The starting design is a 63-residue minibinder made of four helices, modelled against a DUF6151 family protein from an uncultured Sulfitobacter species; the target sequence used may be a single domain of that protein. Every complex described here is a computed model, and every verdict on binding is read from such models, not from an experiment.

Target sequence: MTDVPFSCKCGEIKGTLHGASPTTGNHVRCYCAACRAAVLYTTGHDPEDRGVELYQTTPDKISFQQGRGNLAVFSFNPEKLLRYRASCCGVPMFTMLPTPKFAMAGMMTNLLADTSPIGPVAMEAFVPQPDGTSKHTSVMRLYGGTMWRALIARITGRWKQTSFFDITTCKPVSEVYVPTAQEREQLPL
Starting binder: PKLSPRQRKALRYVLRFMAKNGLAGRARLFLAVFSDDDDSLVAFANYMSDDDEDDDDYYRRNQ

Backbone model:
Amino acid sequence: MTDVPFSCKCGEIKGTLHGASPTTGNHVRCYCAACRAAVLYTTGHDPEDRGVELYQTTPDKISFQQGRGNLAVFSFNPEKLLRYRASCCGVPMFTMLPTPKFAMAGMMTNLLADTSPIGPVAMEAFVPQPDGTSKHTSVMRLYGGTMWRALIARITGRWKQTSFFDITTCKPVSEVYVPTAQEREQLPL
Amino acid sequence: PKLSPRQRKALRYVLRFMAKNGLAGRARLFLAVFSDDDDSLVAFANYMSDDDEDDDDYYRRNQ
């Protein structure tokens, strides 16, 4: 397990992903419309059919050395997923479930200084099928890993060690921006 | 409970899948820890959902 530095594009946000390994988190490529739309919305570049690469961990494994106050939050559905982006340079950085009590954090792997500690992509999510449905390539690893990490964080109390939520209110540290219906129409949702 | 029938089905699927693959103890512990936390169960059930129609419903309700 290795501690890996991360930063936003402009360098104002800097932090550390702690204890990175192929087994302590899920190295995933996600093909869902929402992840594609989020990258297009924040960067202006459409990943199209290439997928969006994430490392799933828990919020207690993510610490900030500077620039935490430059995190902004948006969501296409605040009941499903919160998305943290750099307010300073716009890049997407993290995804969170909308409660800190189920500890799950997704981190954009392109922000890591070195991806070798997290290993290769080991699973794919929402992979399009010829019949128009979607599937995951490793259901047990994807959901089982997420459930196990959340369970451990809940029992140990580590879910409270989060830079993303105010634990007394259980709300995000910043207001959640919901793109307007017009903004959403320009996205591949 | 706050779970819709669809959310309940998705959660039950994953828990049954764990039980069939030798992880019944972990599935039971998960339920014991989270059974009184509807917000966490809803959040995880929504995470497991790939239904874009939920996002469309959100926008319609909040116009």

The binder sits mainly across the greasy face of one target helix, the stretch from V139 to I155, and reaches over to the nearby target loops. From binder helix 1, V14, F17 and M18 lie against the target's V139, M140, Y143 and M147. From helix 2, F30, V33 and F34 cover the target's F102, L151 and R154, L29 touches L151, and R26 rests on W148. Helix 3 brings F44 against the target's F102, T146 and M147, while Y47 and M48 meet Y143. The rim is more polar: binder D37 pairs with the target's R154, D55 with K80, D56 with R184 and R61 with E79. Y59, on helix 4, touches F76, V178, A181 and R184 of the target.

The first variant carries F34L and R61Y. It is predicted to engage the target far less strongly than the starting design, which remains the running best. In the starting design, F34 lies against the target's F102, A150, L151 and R154, and R61 forms a salt bridge with E79. With both substitutions in place the model no longer settles on a trustworthy arrangement, so there are no new contacts to compare. The pair removes an aromatic ring and a positive charge at once, and either loss could plausibly contribute; the variant can't say which matters more.

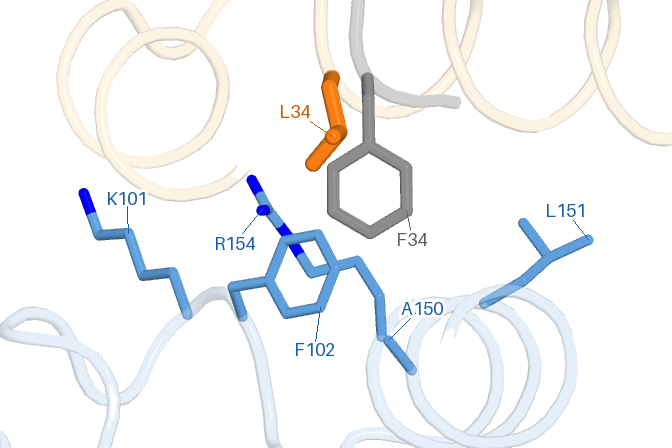
Close-up of F34L, with the old side chain in gray, the new one in orange and target residues including F102, A150, L151 and R154 in blue. Throughout, dashed lines are the polar contacts of just the one model drawn; only those that persist from model to model count as bonds in the text.

After D37E and F44L, the binder is predicted to hold on to the target more loosely than the running best does, so neither substitution is kept. D37 sits in a loop and forms a salt bridge with the target's R154; E37 has the same charge but finds no steady partner. F44, on helix 3, touches the target's F102, T146 and M147, whereas L44 keeps only F102. Leucine is smaller and lacks the aromatic ring, which probably explains the thinner contact at 44. How the loss divides between the two positions stays open.

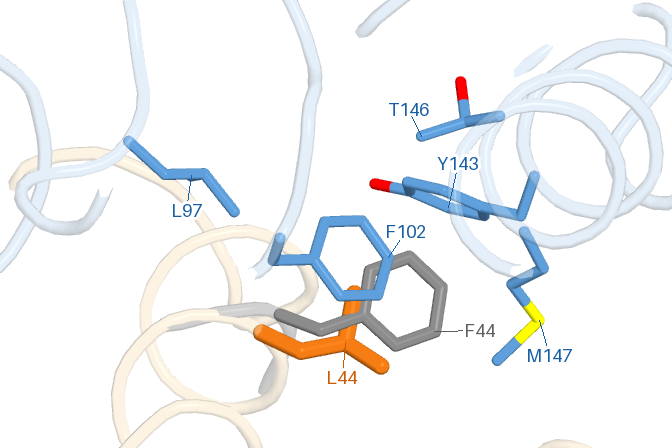
Close-up of F44L beside the target's F102, Y143, T146 and M147.

In this binder, Y47L and D50N together are predicted to boost binding, and the variant becomes the running best. Y47, on helix 3, hydrogen-bonds to the target's Q56 and touches L97, M104 and Y143. L47 gives up the hydrogen bond and Y143 but stays on L97 and M104. D50, in the loop that follows, touches F126 and hydrogen-bonds to S134; N50 keeps only F126. The contacts shrink while the prediction improves, so they don't explain the gain, and the two substitutions can't be separated.

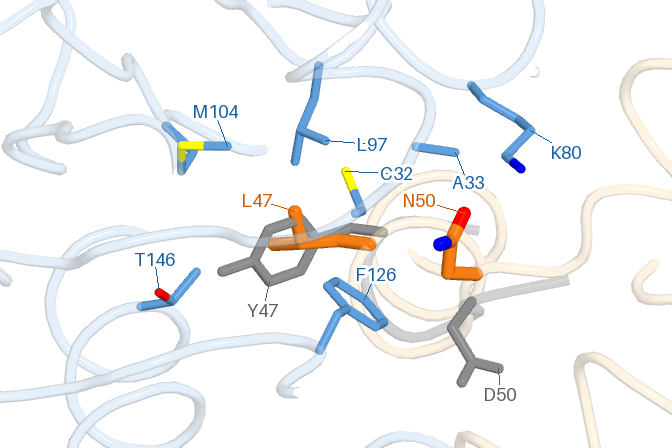
Close-up of Y47L and D50N near the target's K80, L97, M104 and F126.

The R26Y and D51A variant is predicted to engage the target less strongly than the running best, which stays as it is. R26, on helix 2, rests on the target's W148; Y26 leaves it and touches G144 instead. Position 51, in a loop, has only marginal contact with K80 before and after. Several neighbors shift too: binder V14 loses Y143, F17 loses M140 and F34 loses F102. The loss of arginine's positive charge may play a part, but D51A also removes a charge, so this variant doesn't single out either position.

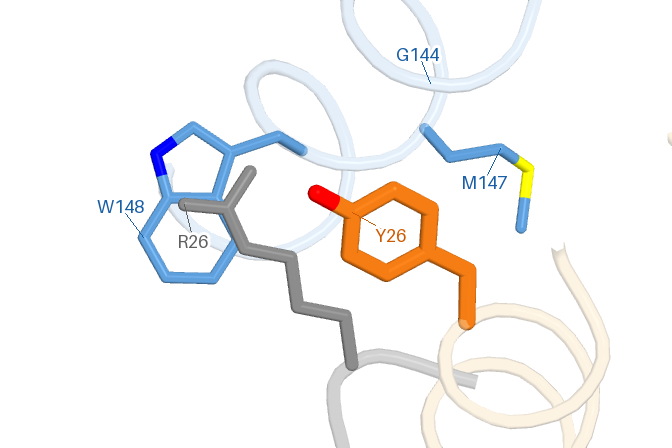
Close-up of R26Y near the target's G144, M147 and W148.

After N46K, the binder is predicted to hold on to the target about as tightly as the running best does, and the substitution is not carried forward. N46, on helix 3, uses its side chain to hydrogen-bond to the backbone of the target's E79, and it also touches K80. K46 still touches K80 and forms a salt bridge with E79. One polar link seems to stand in for another, a reasonable fit for the even result. Nearby, the target's R154 swaps its salt-bridge partner from binder D37 to D38.

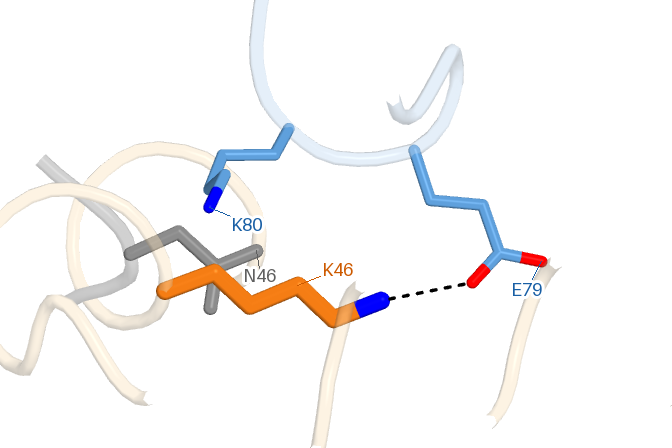
Close-up of N46K beside the target's E79 and K80.

In this binder, F17V and L29A together are predicted to boost binding, and the variant becomes the running best. On helix 1, F17 touches the target's V139 and M140, while V17 keeps M140. On helix 2, L29 lies against L151, and A29 hardly reaches it. Binder F44 meanwhile gains Y143 and T146. Both new side chains are smaller, so relief of crowding is a possible reason, though the contacts don't prove it, and the pair doesn't show which substitution helps.

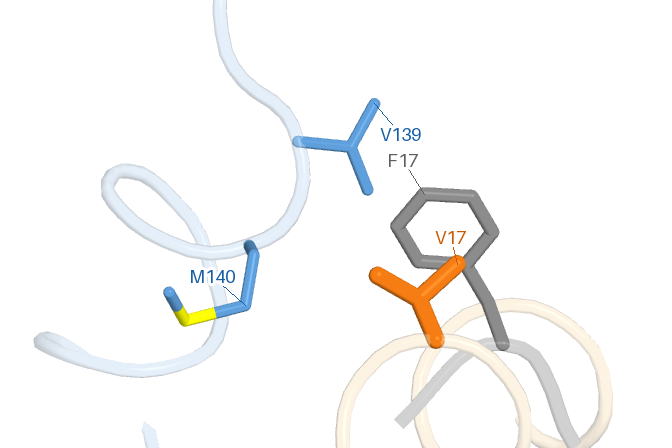
Close-up of F17V beside the target's V139 and M140.

The D51E and Q63E variant is predicted to engage the target about as strongly as the running best, which is left unchanged. The backbone at position 51 hydrogen-bonds to the target's K80 with either residue, and E51 also touches F126. Q63, at the very end of the chain, only grazes A181, and E63 has no steady contact at all. Aspartate and glutamate carry the same charge, which fits the small effect at 51. Binder D55 does lose its hydrogen bond to N77, without a clear predicted cost.

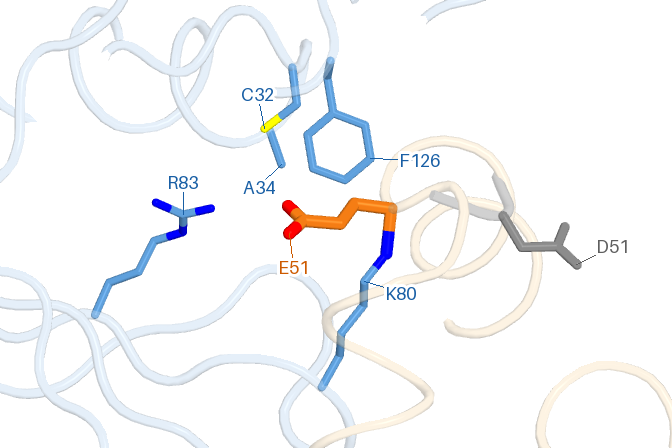
Close-up of D51E, with the old binder laid onto the new pose, near the target's K80 and F126.

After D56T and Y59F, the binder is predicted to hold on to the target about as tightly as the running best does, so neither substitution is adopted. Both positions are on helix 4. D56 forms a salt bridge with the target's R184, which T56 barely meets. Y59 hydrogen-bonds to the backbone of P179 and touches V178, A181 and R184; F59 has no hydroxyl to make that bond, but it keeps V178 and R184 and adds F76. The retained ring may cushion the loss of polar contacts. In this pairing, at least, neither the salt bridge nor the hydrogen bond looks essential.

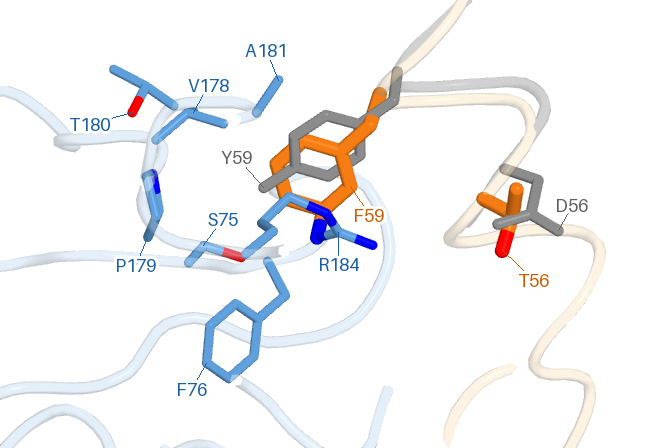
Close-up of Y59F and D56T beside the target's F76, V178, P179, A181 and R184.

In this binder, R26Y on its own is predicted to reduce binding, and R26 stays in the running best. Here the substitution is isolated. R26 touches only the target's W148, whereas Y26 touches M147, W148 and L151 and hydrogen-bonds to the backbone of G144 and W148. On contacts alone the tyrosine looks richer, so they don't account for the result. The missing positive charge is one possible reason, although R26 has no salt bridge in the model.

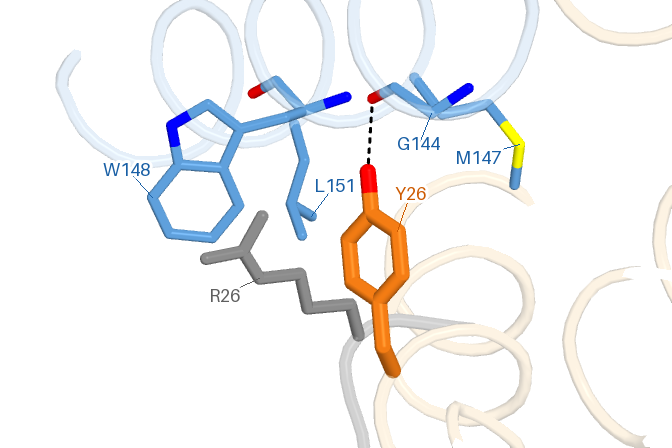
Close-up of R26Y beside the target's G144, M147, W148 and L151.

The F44Q and S49D variant is predicted to engage the target far less strongly than the running best, which stays in place. F44 now touches the target's F102, Y143, T146 and M147; Q44 keeps F102 and M147 only. Position 49, also on helix 3, has marginal contact with F126 either way. A polar glutamine is probably a poor match for the largely greasy surroundings of position 44. S49D adds a charge as well, so the whole drop can't be assigned to F44Q.

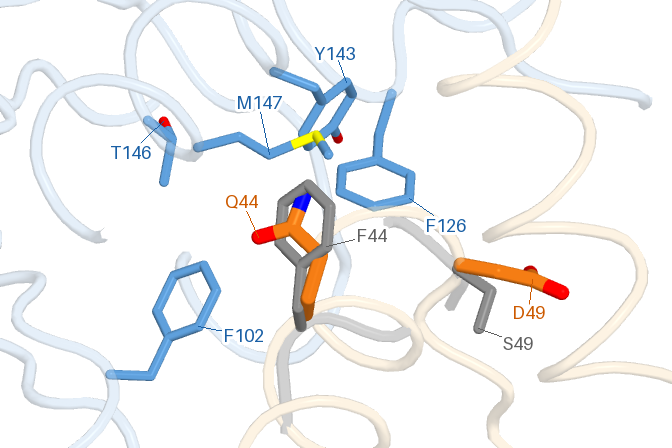
Close-up of F44Q and S49D near the target's F102, F126, Y143, T146 and M147.

After F44V and Y59H, the binder is predicted to hold on to the target more loosely than the running best does, and both substitutions are dropped. V44 loses the target's Y143 and T146 and retains F102 and M147. H59 swaps the link to P179 for hydrogen bonds to the backbone of F76 and to R184, but no longer touches V178 or A181. Valine is greasy but much smaller than phenylalanine, which likely leaves position 44 underfilled. The change at 59 may contribute too.

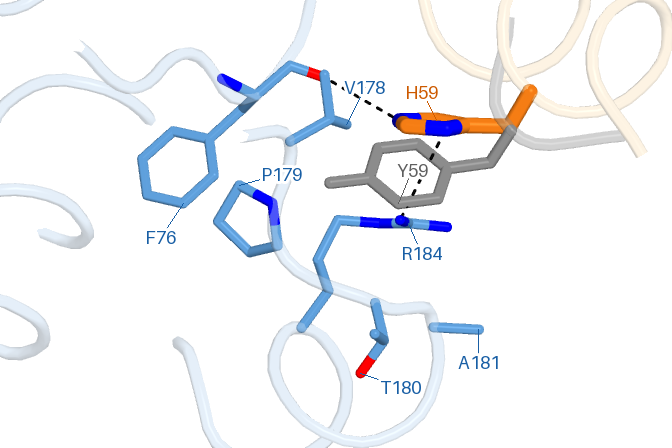
Close-up of Y59H beside the target's F76, V178, P179, A181 and R184.

In this binder, F34Y and Y59E together are not predicted to alter binding appreciably, and the running best stands. Y34 still touches the target's F102 and R154, and its side chain hydrogen-bonds to the backbone of K101 and A150. E59 touches only A181 and hydrogen-bonds to its backbone. Binder D55 loses its links to N77 and K80. Tyrosine preserves the aromatic ring at 34, which may help to keep the outcome level despite these losses.

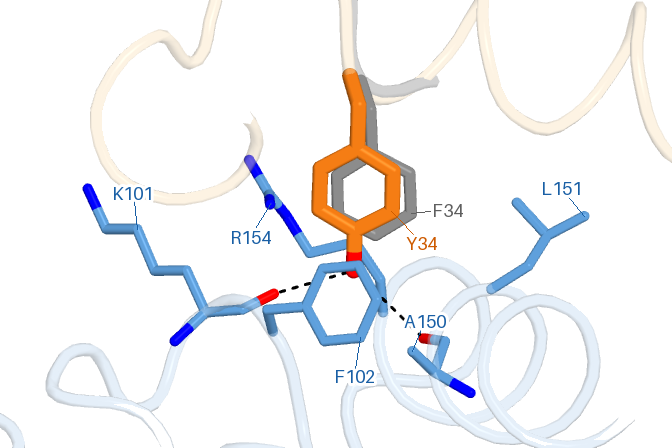
Close-up of F34Y beside the target's K101, F102, A150 and R154.

The N21H variant is predicted to engage the target about as strongly as the running best, and N21 is retained. This position lies on helix 1, and both the asparagine and the histidine touch a single target residue, M140. With so little contact to change, a small effect is unsurprising.

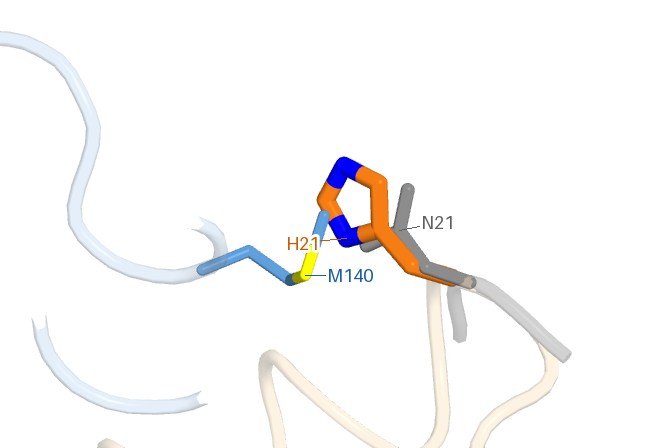
Close-up of N21H beside the target's M140.

After R26V and F34R, the binder is predicted to hold on to the target far more loosely than the running best does, so both original residues stay. R26 rests on the target's W148, and F34 on F102, A150 and R154. The model offers no dependable placement for the changed binder, so the new side chains can't be assigned contacts. R34 would put a positive charge where the target already has R154, and that repulsion is a likely problem. R26V removes a charge in the same variant, so the blame may be shared.

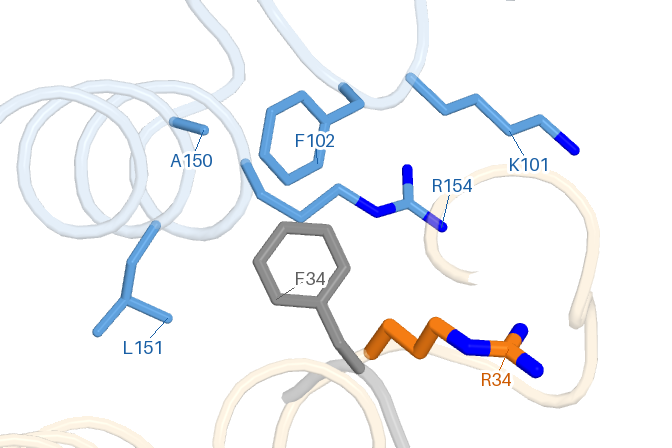
Close-up of F34R near the target's K101, F102, A150, L151 and R154.

In this binder, M48I is predicted to boost binding, and the variant becomes the running best. The substitution is alone here, so the gain belongs to it. M48 and I48, on helix 3, both touch the target's Y143. With isoleucine, the backbone at 48 also hydrogen-bonds to H136, and binder D55 comes to touch K80. The extra hydrogen bond may help, while the side chain stays greasy as before.

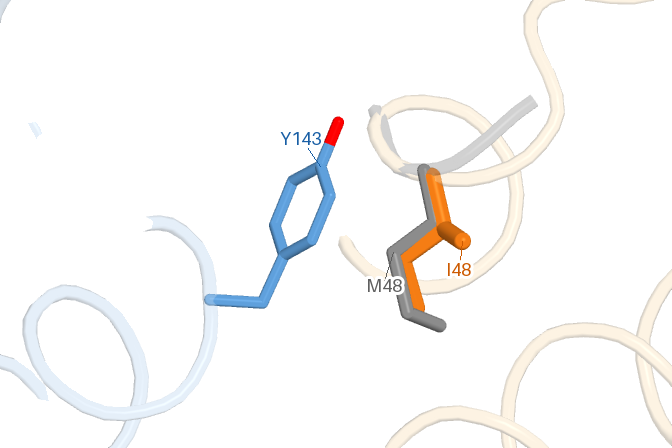
Close-up of M48I beside the target's Y143.

The V17F and M18F variant is predicted to engage the target less strongly than the running best, so V17 and M18 stay. F17 touches V139 and M140 on the target, just as V17 does. F18 keeps G144 and M147 and adds M140 and Y143. More contact doesn't bring a better prediction here. Two bulky rings side by side on helix 1 may crowd the interface, but the pair doesn't show whether one of them alone would do so.

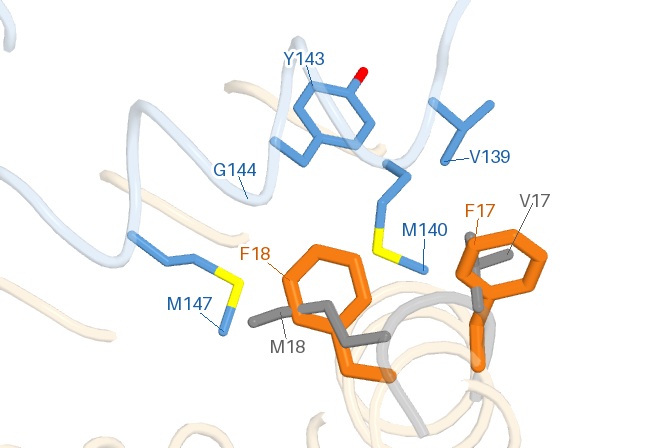
Close-up of M18F and V17F beside the target's V139, M140, Y143, G144 and M147.

After L47Y and I48A, the binder is predicted to hold on to the target more loosely than the running best does, and neither substitution is kept. Y47 touches the target's L97, M104 and Y143, as L47 does, and regains the hydrogen bond to Q56. A48 still touches Y143, but its backbone now hydrogen-bonds to Y143 instead of H136. Alanine offers less greasy surface than isoleucine, a possible reason for the drop, though the tyrosine may share in it.

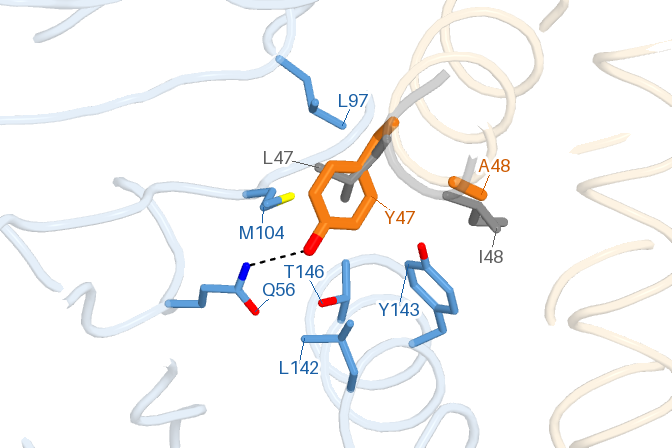
Close-up of L47Y and I48A near the target's Q56, L97, M104 and Y143.

The overall best is therefore the variant carrying F17V, L29A, Y47L, M48I and D50N. It is predicted to bind far more strongly than the starting design.

Final binder: PKLSPRQRKALRYVLRVMAKNGLAGRARAFLAVFSDDDDSLVAFANLISNDDEDDDDYYRRNQ

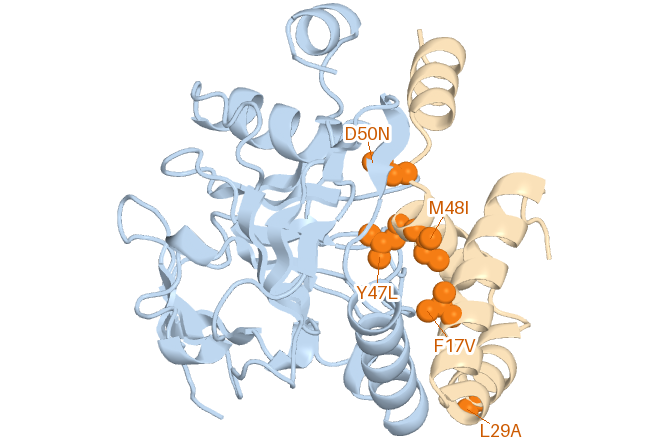
The whole final complex, with the target in pale blue, the binder in pale orange and the side chains that differ from the start as orange spheres.

For this target, the predictions favor a binder that lays a well-fitted greasy face along the helix from V139 to I155 and over F102. Position 44 is central: phenylalanine reaches F102, Y143, T146 and M147, and leucine, valine and glutamine all appear in weaker variants, each alongside another substitution. Position 34 seems to want an aromatic side chain. Tyrosine is tolerated in a pair, while the pairs containing leucine or arginine lose a dependable pose.

Bigger is not always better. Valine at 17 and alanine at 29 arrive together in an improved variant, and a pair that restores phenylalanine at 17 does worse. Leucine at 47 follows a similar pattern, also only in pairs. Isoleucine at 48 has the clearest support, since it improves the prediction alone. Arginine at 26 is worth keeping: tyrosine there is worse on its own, despite making more contacts.

Around the rim, acidic side chains suit the target's K80, R154 and R184, and a basic one suits E79, but single polar links often look replaceable. N46K and N21H change little alone, and position 59 accepts phenylalanine or glutamate in pairs that hold level. The things to avoid are a small or polar residue at 44, a positive charge at 34 beside R154, and added bulk on helix 1 chosen only because it touches more of the target.